# Substitutions in a nanobody against a PASTA domain-containing protein

Our target was a PASTA domain-containing protein from an Erysipelotrichaceae bacterium.

Target sequence: MPYISKKRATEYGYDNPNLQTIQVPDKYPITDAKRWLKENGYLYKNHRKTTNYNRFIQNDVIRGAQYYSKTLPNGIILTFQKF

Starting nanobody, numbered sequentially along the chain: QVQLQESGGGLVAAGGSLRLSCAASGNDFVLGIMGWYRQAPGKERELVASINLVGRTKYADSVKGRFTISRDNAKNTVYLAMASLKPEDTAVYYCAAVDFPRARFLRPRESDYQYWGQGTQVTVSS

Computed backbone of the complex, before any changes:
């Protein structure tokens, strides 16, 4: 998984906080999840299956960032990083 | 329930610059897409620019290279930096947004936008 320093994230102009990961509950078929992500302009081509989710990386991991998550009513988890 | 409030409109000479801001307020929301529409007198309202949560953007061809959309997710605010303004940019500019996960496309159809600001006038004098 690619990562960068806080200094480089600032230099590159990353949003702060920025969306690092979208997790889609695995009860949704992967093809539906990918189509939805593609239609909304999110990264969708590569995913990692976890116990209950398909995880879609949206941005580099910022070393030392503070992470927080928000769970939407449909079960999607958005993970943000603040640096 | 999300409320959008635009600011930064006004009168500017051709070739000039202006920066619009739109702040979203409300409880327990995540905006998947924020964007700007404009409507000139006697014309249909048109998309100017949109931006998603990860900073991916779409622009109307008529503003490419002159306008820049950005967002500050901590403040739930979207900006439109307008440079090299022309008289044909004269319009009422509207902020618009769609809740995640209802944001279906980077460029949603106008009817897909759930929240709209009241509009701010931009007038570019020749």
């Amino acid at each position: 998984m690619p990562y960068i320093s806080k200094k480089r994230a600032t230099e590159y102009g990353y949003d702060n906080p920025n969306l690092q990961t979208i997790q889609v509950p695995d009860k949704y078929p992967i093809t539906d999840a990918k189509r939805w992500l593609k239609e909304n302009g999110y990264l969708y081509k590569n995913h990692r299956k976890t116990t209950n989710y398909n995880r879609f990386i949206q941005n580099d991991v910022i070393r030392g960032a503070q992470y927080y998550s928000k769970t939407l009513p449909n079960g999607i988890i958005l993970t943000f990083q603040k640096f | 329930q999300v409320q959008l409030q635009e600011s930064g409109g006004g009168l500017v000479a051709a070739g000039g610059s202006l920066r619009l801001s739109c702040a979203a307020s409300g409880n327990d929301f995540v905006l998947g897409i924020m964007g700007w529409y404009r409507q000139a007198p006697g014309k249909e309202r048109e998309l100017v620019a949109s931006i998603n949560l990860v900073g991916r953007t779409k622009y109307a061809d008529s503003v490419k290279g002159r306008f820049t959309i950005s967002r500050d997710n901590a403040k739930n605010t979207v900006y439109l930096a307008m440079a090299s303004l022309k008289p044909e940019d004269t319009a009422v500019y509207y902020c618009a947004a769609v809740d995640f996960p209802r944001a279906r496309f980077l460029r949603p159809r106008e009817s897909d936008y759930q929240y709209w600001g009241q509009g701010t006038q931009v007038t570019v004098s020749s």

Every structure and outcome here was computed, and none was measured in a lab.

## Round 1: F100Y

We began in the binder's CDR3, where F100 lay against target residues I22, W36, Y42, L72 and L78. With F100Y, the binder was predicted to bind more weakly than its parent, the best design so far. It could not be placed reliably, but the added hydroxyl may have suited this greasy patch poorly.

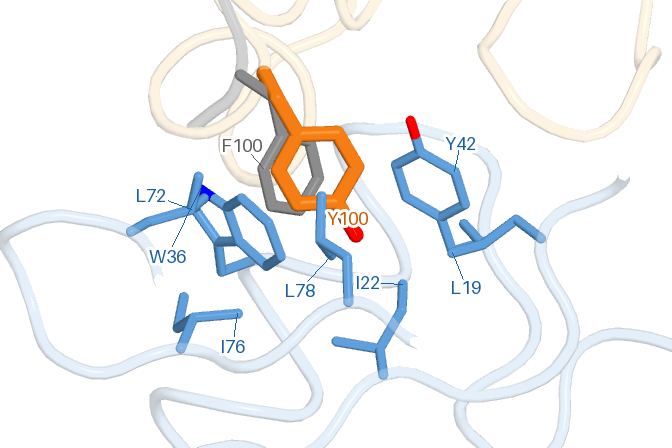
F100Y overlaid on the parent's pose near target W36, Y42 and L72, with the old side chain gray, the new one orange and target residues blue. Throughout, dashed lines are the polar contacts of just the one model drawn; the text goes by what most predictions agree on, which may be fewer bonds.

## Round 2: R56N

R56N replaced a CDR2 arginine that touched target G41. The modelled hold became looser, with no dependable pose. Perhaps asparagine lacked arginine's reach or its charge.

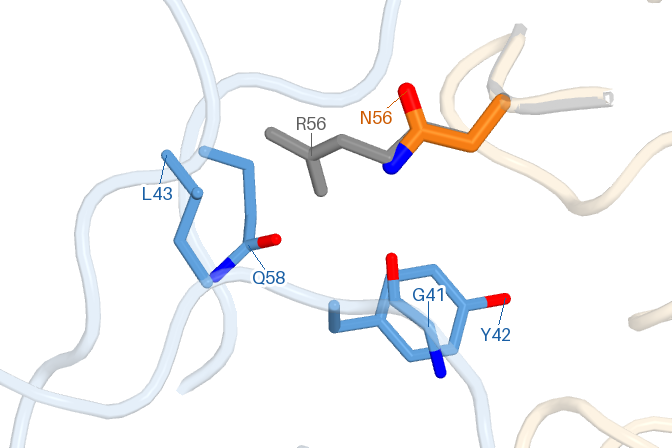
R56N overlaid on the parent's pose near target G41, Y42 and Q58.

## Round 3: V30T and F105L

V30T changed a CDR1 valine resting on target K70 and L78, and F105L changed a CDR3 ring that grazed target E39. Relative to the parent, the pair weakened the predicted association and left the pose uncertain. Added polarity or the missing ring could have mattered, but we could not separate the two.

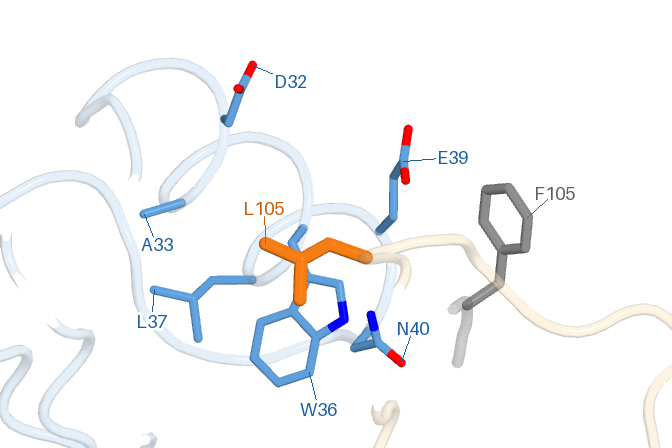
F105L overlaid on the parent's pose near target W36, E39 and N40.

## Round 4: F105Y

F105Y added a hydroxyl to that same ring beside target E39. This hurt predicted binding. No trustworthy pose emerged, and so light a contact hardly explained the loss. The starting design remained our parent.

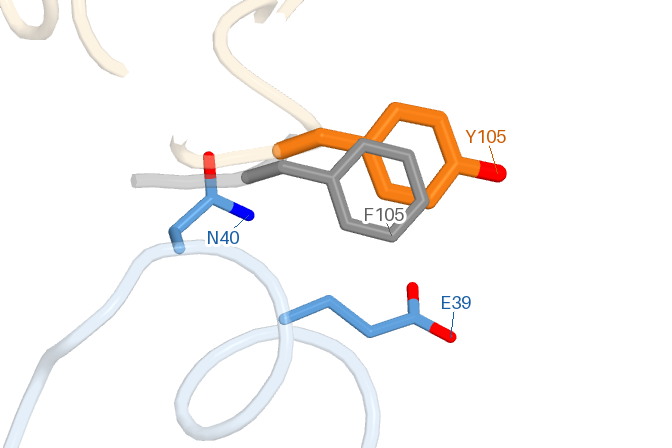
F105Y beside target E39 and N40.

## Round 5: P101Q

In CDR3, P101 sat against target W36. With P101Q, binding was expected to increase greatly, and this variant became the parent.

The glutamine met target P73 instead. Binder L53 gained a backbone hydrogen bond to target Y42 and contact with F80, while binder A103 gained a backbone hydrogen bond to target W36. The bond from binder G32 to target Y42 disappeared. Proline restricts the backbone, so replacing it may have let the loop settle more comfortably.

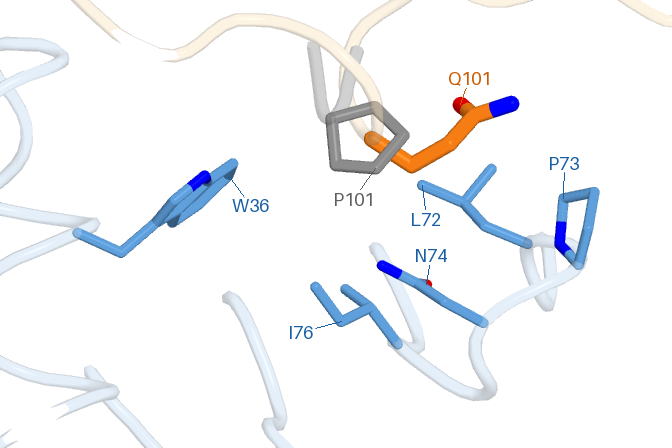
P101Q with target W36, P73 and N74.

## Round 6: R104Y

Next came R104Y, at a CDR3 residue whose backbone hydrogen-bonded to target N40. This binder was computed to bind more weakly, and we kept the parent.

The tyrosine lay against target Y28 and W36, with a backbone bond to W36, and binder G32 regained its bond to target Y42. However, binder F105 and L106 lost contacts along target E39 and N40. Those losses probably outweighed the gains.

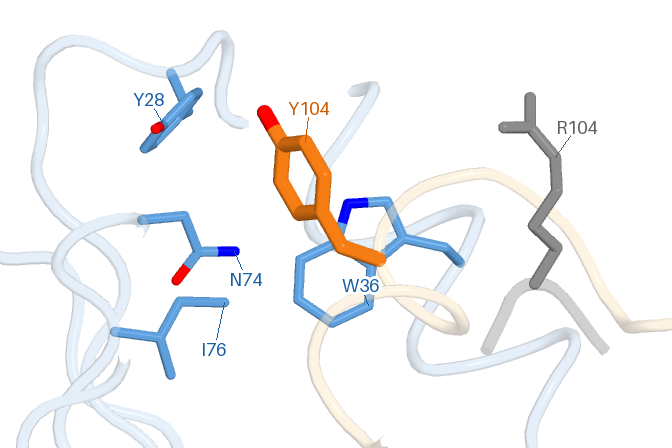
R104Y near target Y28 and W36, with the parent overlaid on the new pose.

## Round 7: G32Y

G32Y put a large ring on a CDR1 glycine that only brushed target Y42. The predicted hold loosened, so glycine stayed.

The tyrosine found no lasting partner. Binder V30 picked up target P17 and F80, and binder L31 reached target K70, but binder L53, A103 and F105 each lost an interaction. Making room for the ring may have disturbed the wider fit.

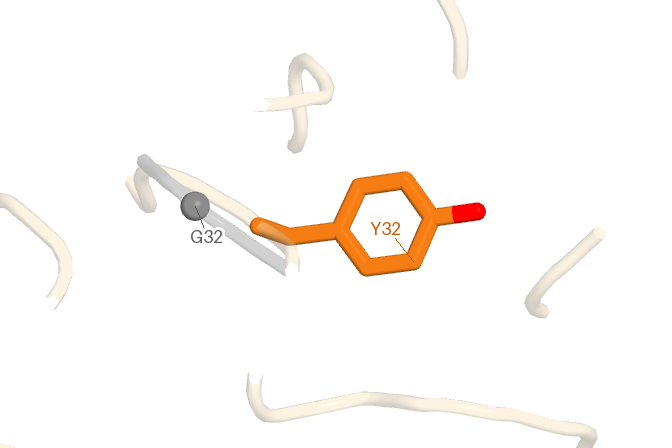
G32Y with the parent overlaid on the new pose and no target residue close enough to draw.

## Round 8: F29S and E110A

F29S removed a CDR1 ring that skimmed target K70, and E110A removed a CDR3 charge with no stable target contact. Together they strengthened the predicted association, and both were carried forward.

Neither new residue engaged the target steadily. The contacts therefore left the gain unexplained, and we could credit neither substitution alone.

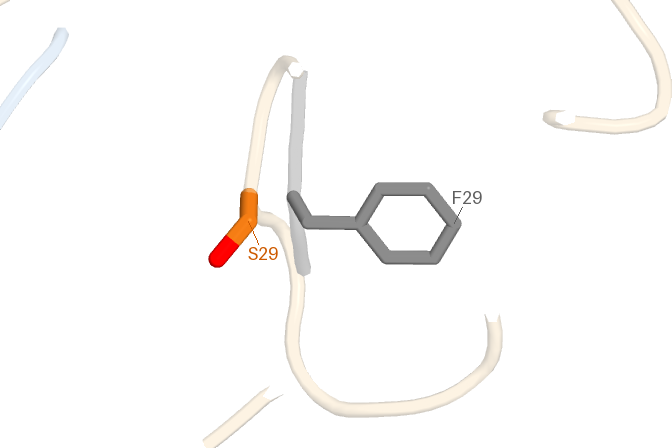
F29S, with no target residue near enough to show.

## Round 9: N52Y

In CDR2, N52 hydrogen-bonded to the backbone of target N40 and leaned on Y42. N52Y badly hurt predicted binding and was dropped. The pose was unresolved, but a long aromatic side chain probably could not reproduce asparagine's close polar fit.

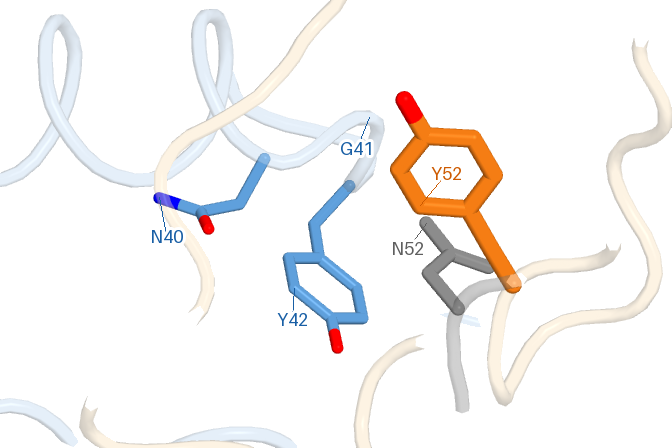
N52Y with target N40, G41 and Y42.

## Round 10: F100Y

F100Y came up again, now in a parent whose F100 touched target I76 along with its earlier partners. Binding was expected to fall sharply, so phenylalanine remained. Again there was no reliable pose, consistent with a cost for burying a hydroxyl here.

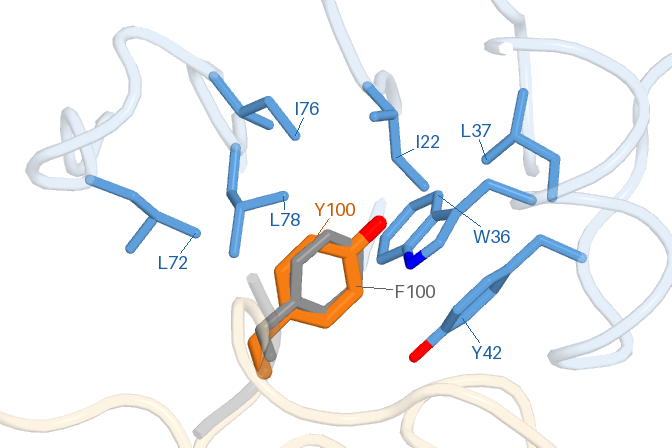
F100Y among target I22, W36, Y42, L72, I76 and L78.

## Round 11: G32L

G32L returned us to the CDR1 glycine at the edge of target Y42. This binder was predicted to bind far more weakly and was set aside.

Leucine did touch target N40 and Y42, with a backbone bond to Y42, and binder V54 reached target Q58. But binder F105 and L106 lost their contacts with target E39. As with tyrosine, bulk here seemed to come at the expense of CDR3.

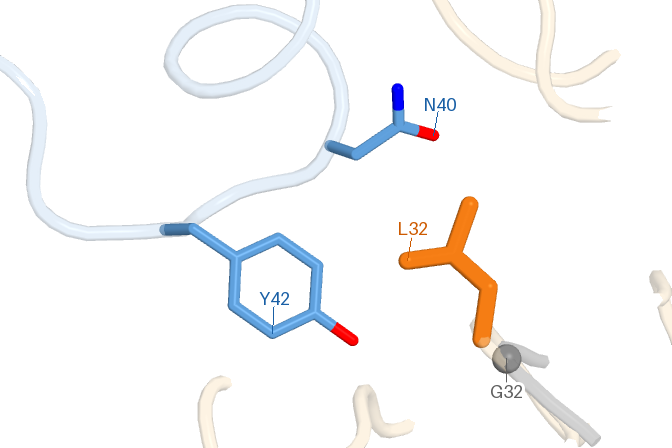
G32L beside target N40 and Y42.

## Round 12: V54F

V54F enlarged a CDR2 valine nestled against target L19 and Y42. The computed hold became much looser, and the parent stood. The ring kept Y42 but traded L19 for target Q58, suggesting that compact valine fitted beside L19 in a way the larger group could not.

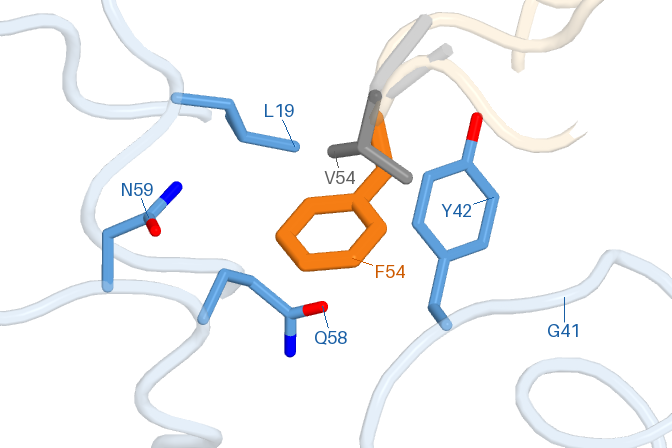
V54F with target L19, Y42 and Q58.

## Round 13: F100W

F100W enlarged the CDR3 ring that occupied the hydrophobic patch around target W36, Y42 and L72. It greatly weakened the modelled association and was not kept. We had no convincing pose to inspect, though tryptophan may simply have been too big.

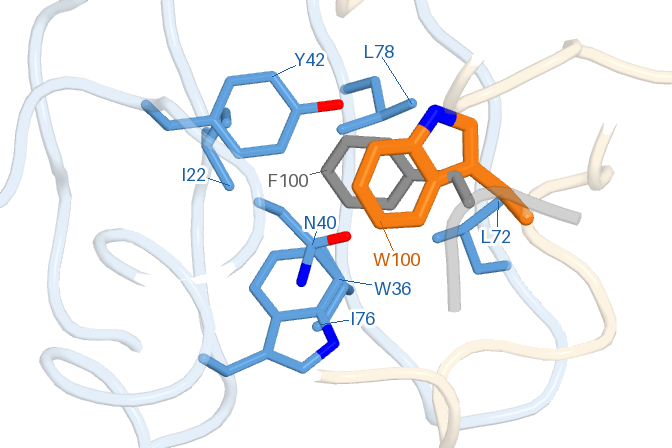
F100W among target I22, W36, Y42 and L72.

## Round 14: V30F

In CDR1, V30 now touched target K70, L72 and L78. V30F hurt predicted binding severely, so valine stayed. Phenylalanine retained K70 and L78 and reached target F80, but lost L72. Shape apparently mattered more here than extra hydrophobic surface.

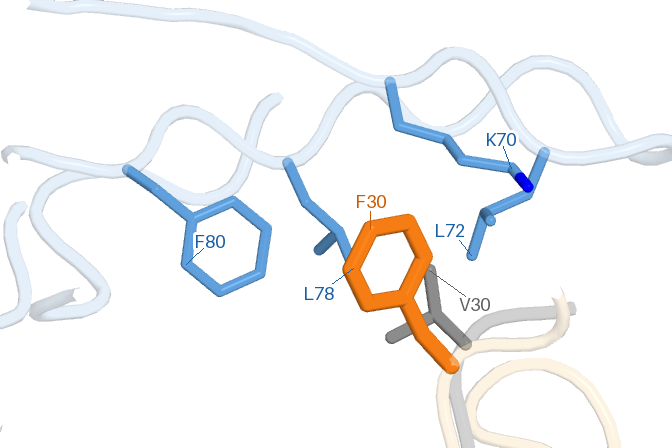
V30F with target K70, L72, L78 and F80.

## Round 15: V54D

V54D put a negative charge on the CDR2 position facing target L19 and Y42. Binding was expected to decrease, and the parent was retained. Aspartate touched only Y42. Both replacements for this valine had thus lost target L19, which hinted that this nonpolar contact mattered.

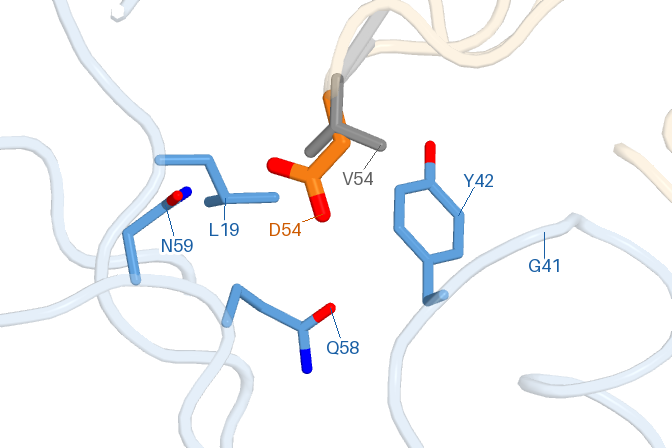
V54D with target L19, Y42 and Q58.

## Round 16: F100L

F100L offered a smaller, nonaromatic side chain to target I22, W36, Y42, L72, I76 and L78, all touched by the CDR3 ring. This binder was predicted to bind much more weakly and was discarded. Its placement was uncertain, but leucine probably lacked the broad, flat face needed to span the patch.

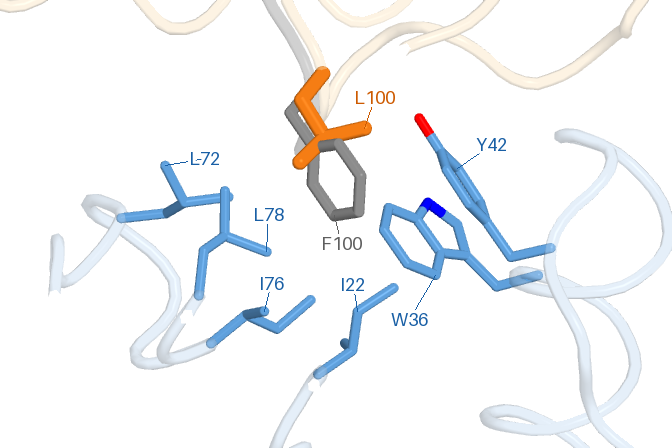
F100L among target I22, W36, Y42, L72, I76 and L78.

## Round 17: P108Q

P108Q replaced a CDR3 proline that had no persistent contact with the target. It greatly strengthened the predicted association and gave us a new parent.

The glutamine had no steady partner either, yet its neighbours' contacts changed. Binder A103 gained a backbone bond to target N40, binder F105 moved its packing from target E39 to N40, and binder L106 settled against E39. Binder L53 lost its backbone bond to target Y42. The benefit was probably indirect, through a change in loop shape.

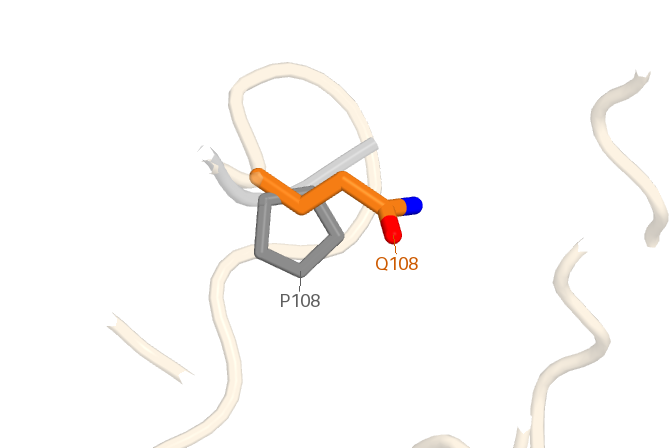
P108Q, with no target residue close enough to appear.

## Round 18: Q101P

Q101P restored the original CDR3 proline where glutamine now touched target P73 and N74. The predicted hold became far looser, so glutamine was kept.

The binder shifted on the target. Proline met target W36 and N40, with a backbone bond to Y42, while binder R104 lost its backbone bond to target N40. This supported our reading of round 5, that proline here constrained the loop unfavorably.

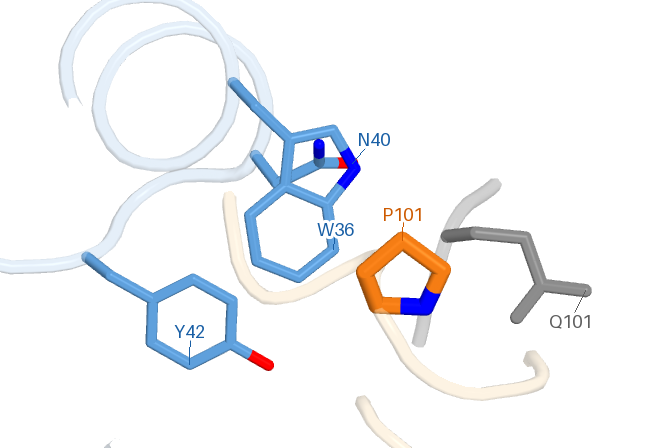
Q101P near target W36, N40 and Y42, with the parent overlaid on the new pose.

## What the predictions favored

The best design came from round 17 and carried F29S, P101Q, P108Q and E110A. It was predicted to bind far better than the start, with a confidently modelled interface.

Final sequence: QVQLQESGGGLVAAGGSLRLSCAASGNDSVLGIMGWYRQAPGKERELVASINLVGRTKYADSVKGRFTISRDNAKNTVYLAMASLKPEDTAVYYCAAVDFQRARFLRQRASDYQYWGQGTQVTVSS

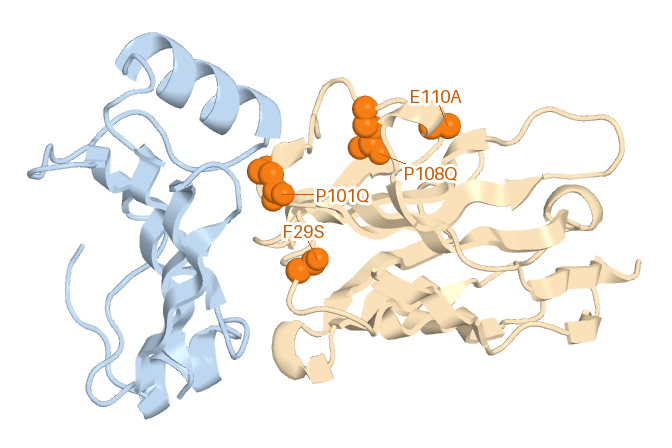
The final complex, with the target pale blue, the binder pale orange and side chains that differ from the start as orange spheres.

So what did this target want? The predictions favored phenylalanine at binder position 100, against target I22, W36, Y42, L72, I76 and L78. Larger, smaller and more polar replacements all fared worse. Around it, they favored compact valines at binder positions 30 and 54, glycine at 32, and asparagine at 52 to bond with the backbone of target N40. Binder L53 lay on target L19, Y42 and F80, and framework N73 on target P17, though neither was varied.

In CDR3, they strongly favored glutamine over proline at 101 and 108, with the backbone of binder residues 103 to 106 hydrogen-bonded along target E39 and N40. They also preferred binder R56, R104 and F105 to the alternatives tried, and favored S29 and A110, tested only as a pair.

The things to avoid, by these predictions, were bulk at binder positions 30, 32, 52 and 54, negative charge at 54, and new contacts won at the cost of CDR3's grip on target E39 and N40.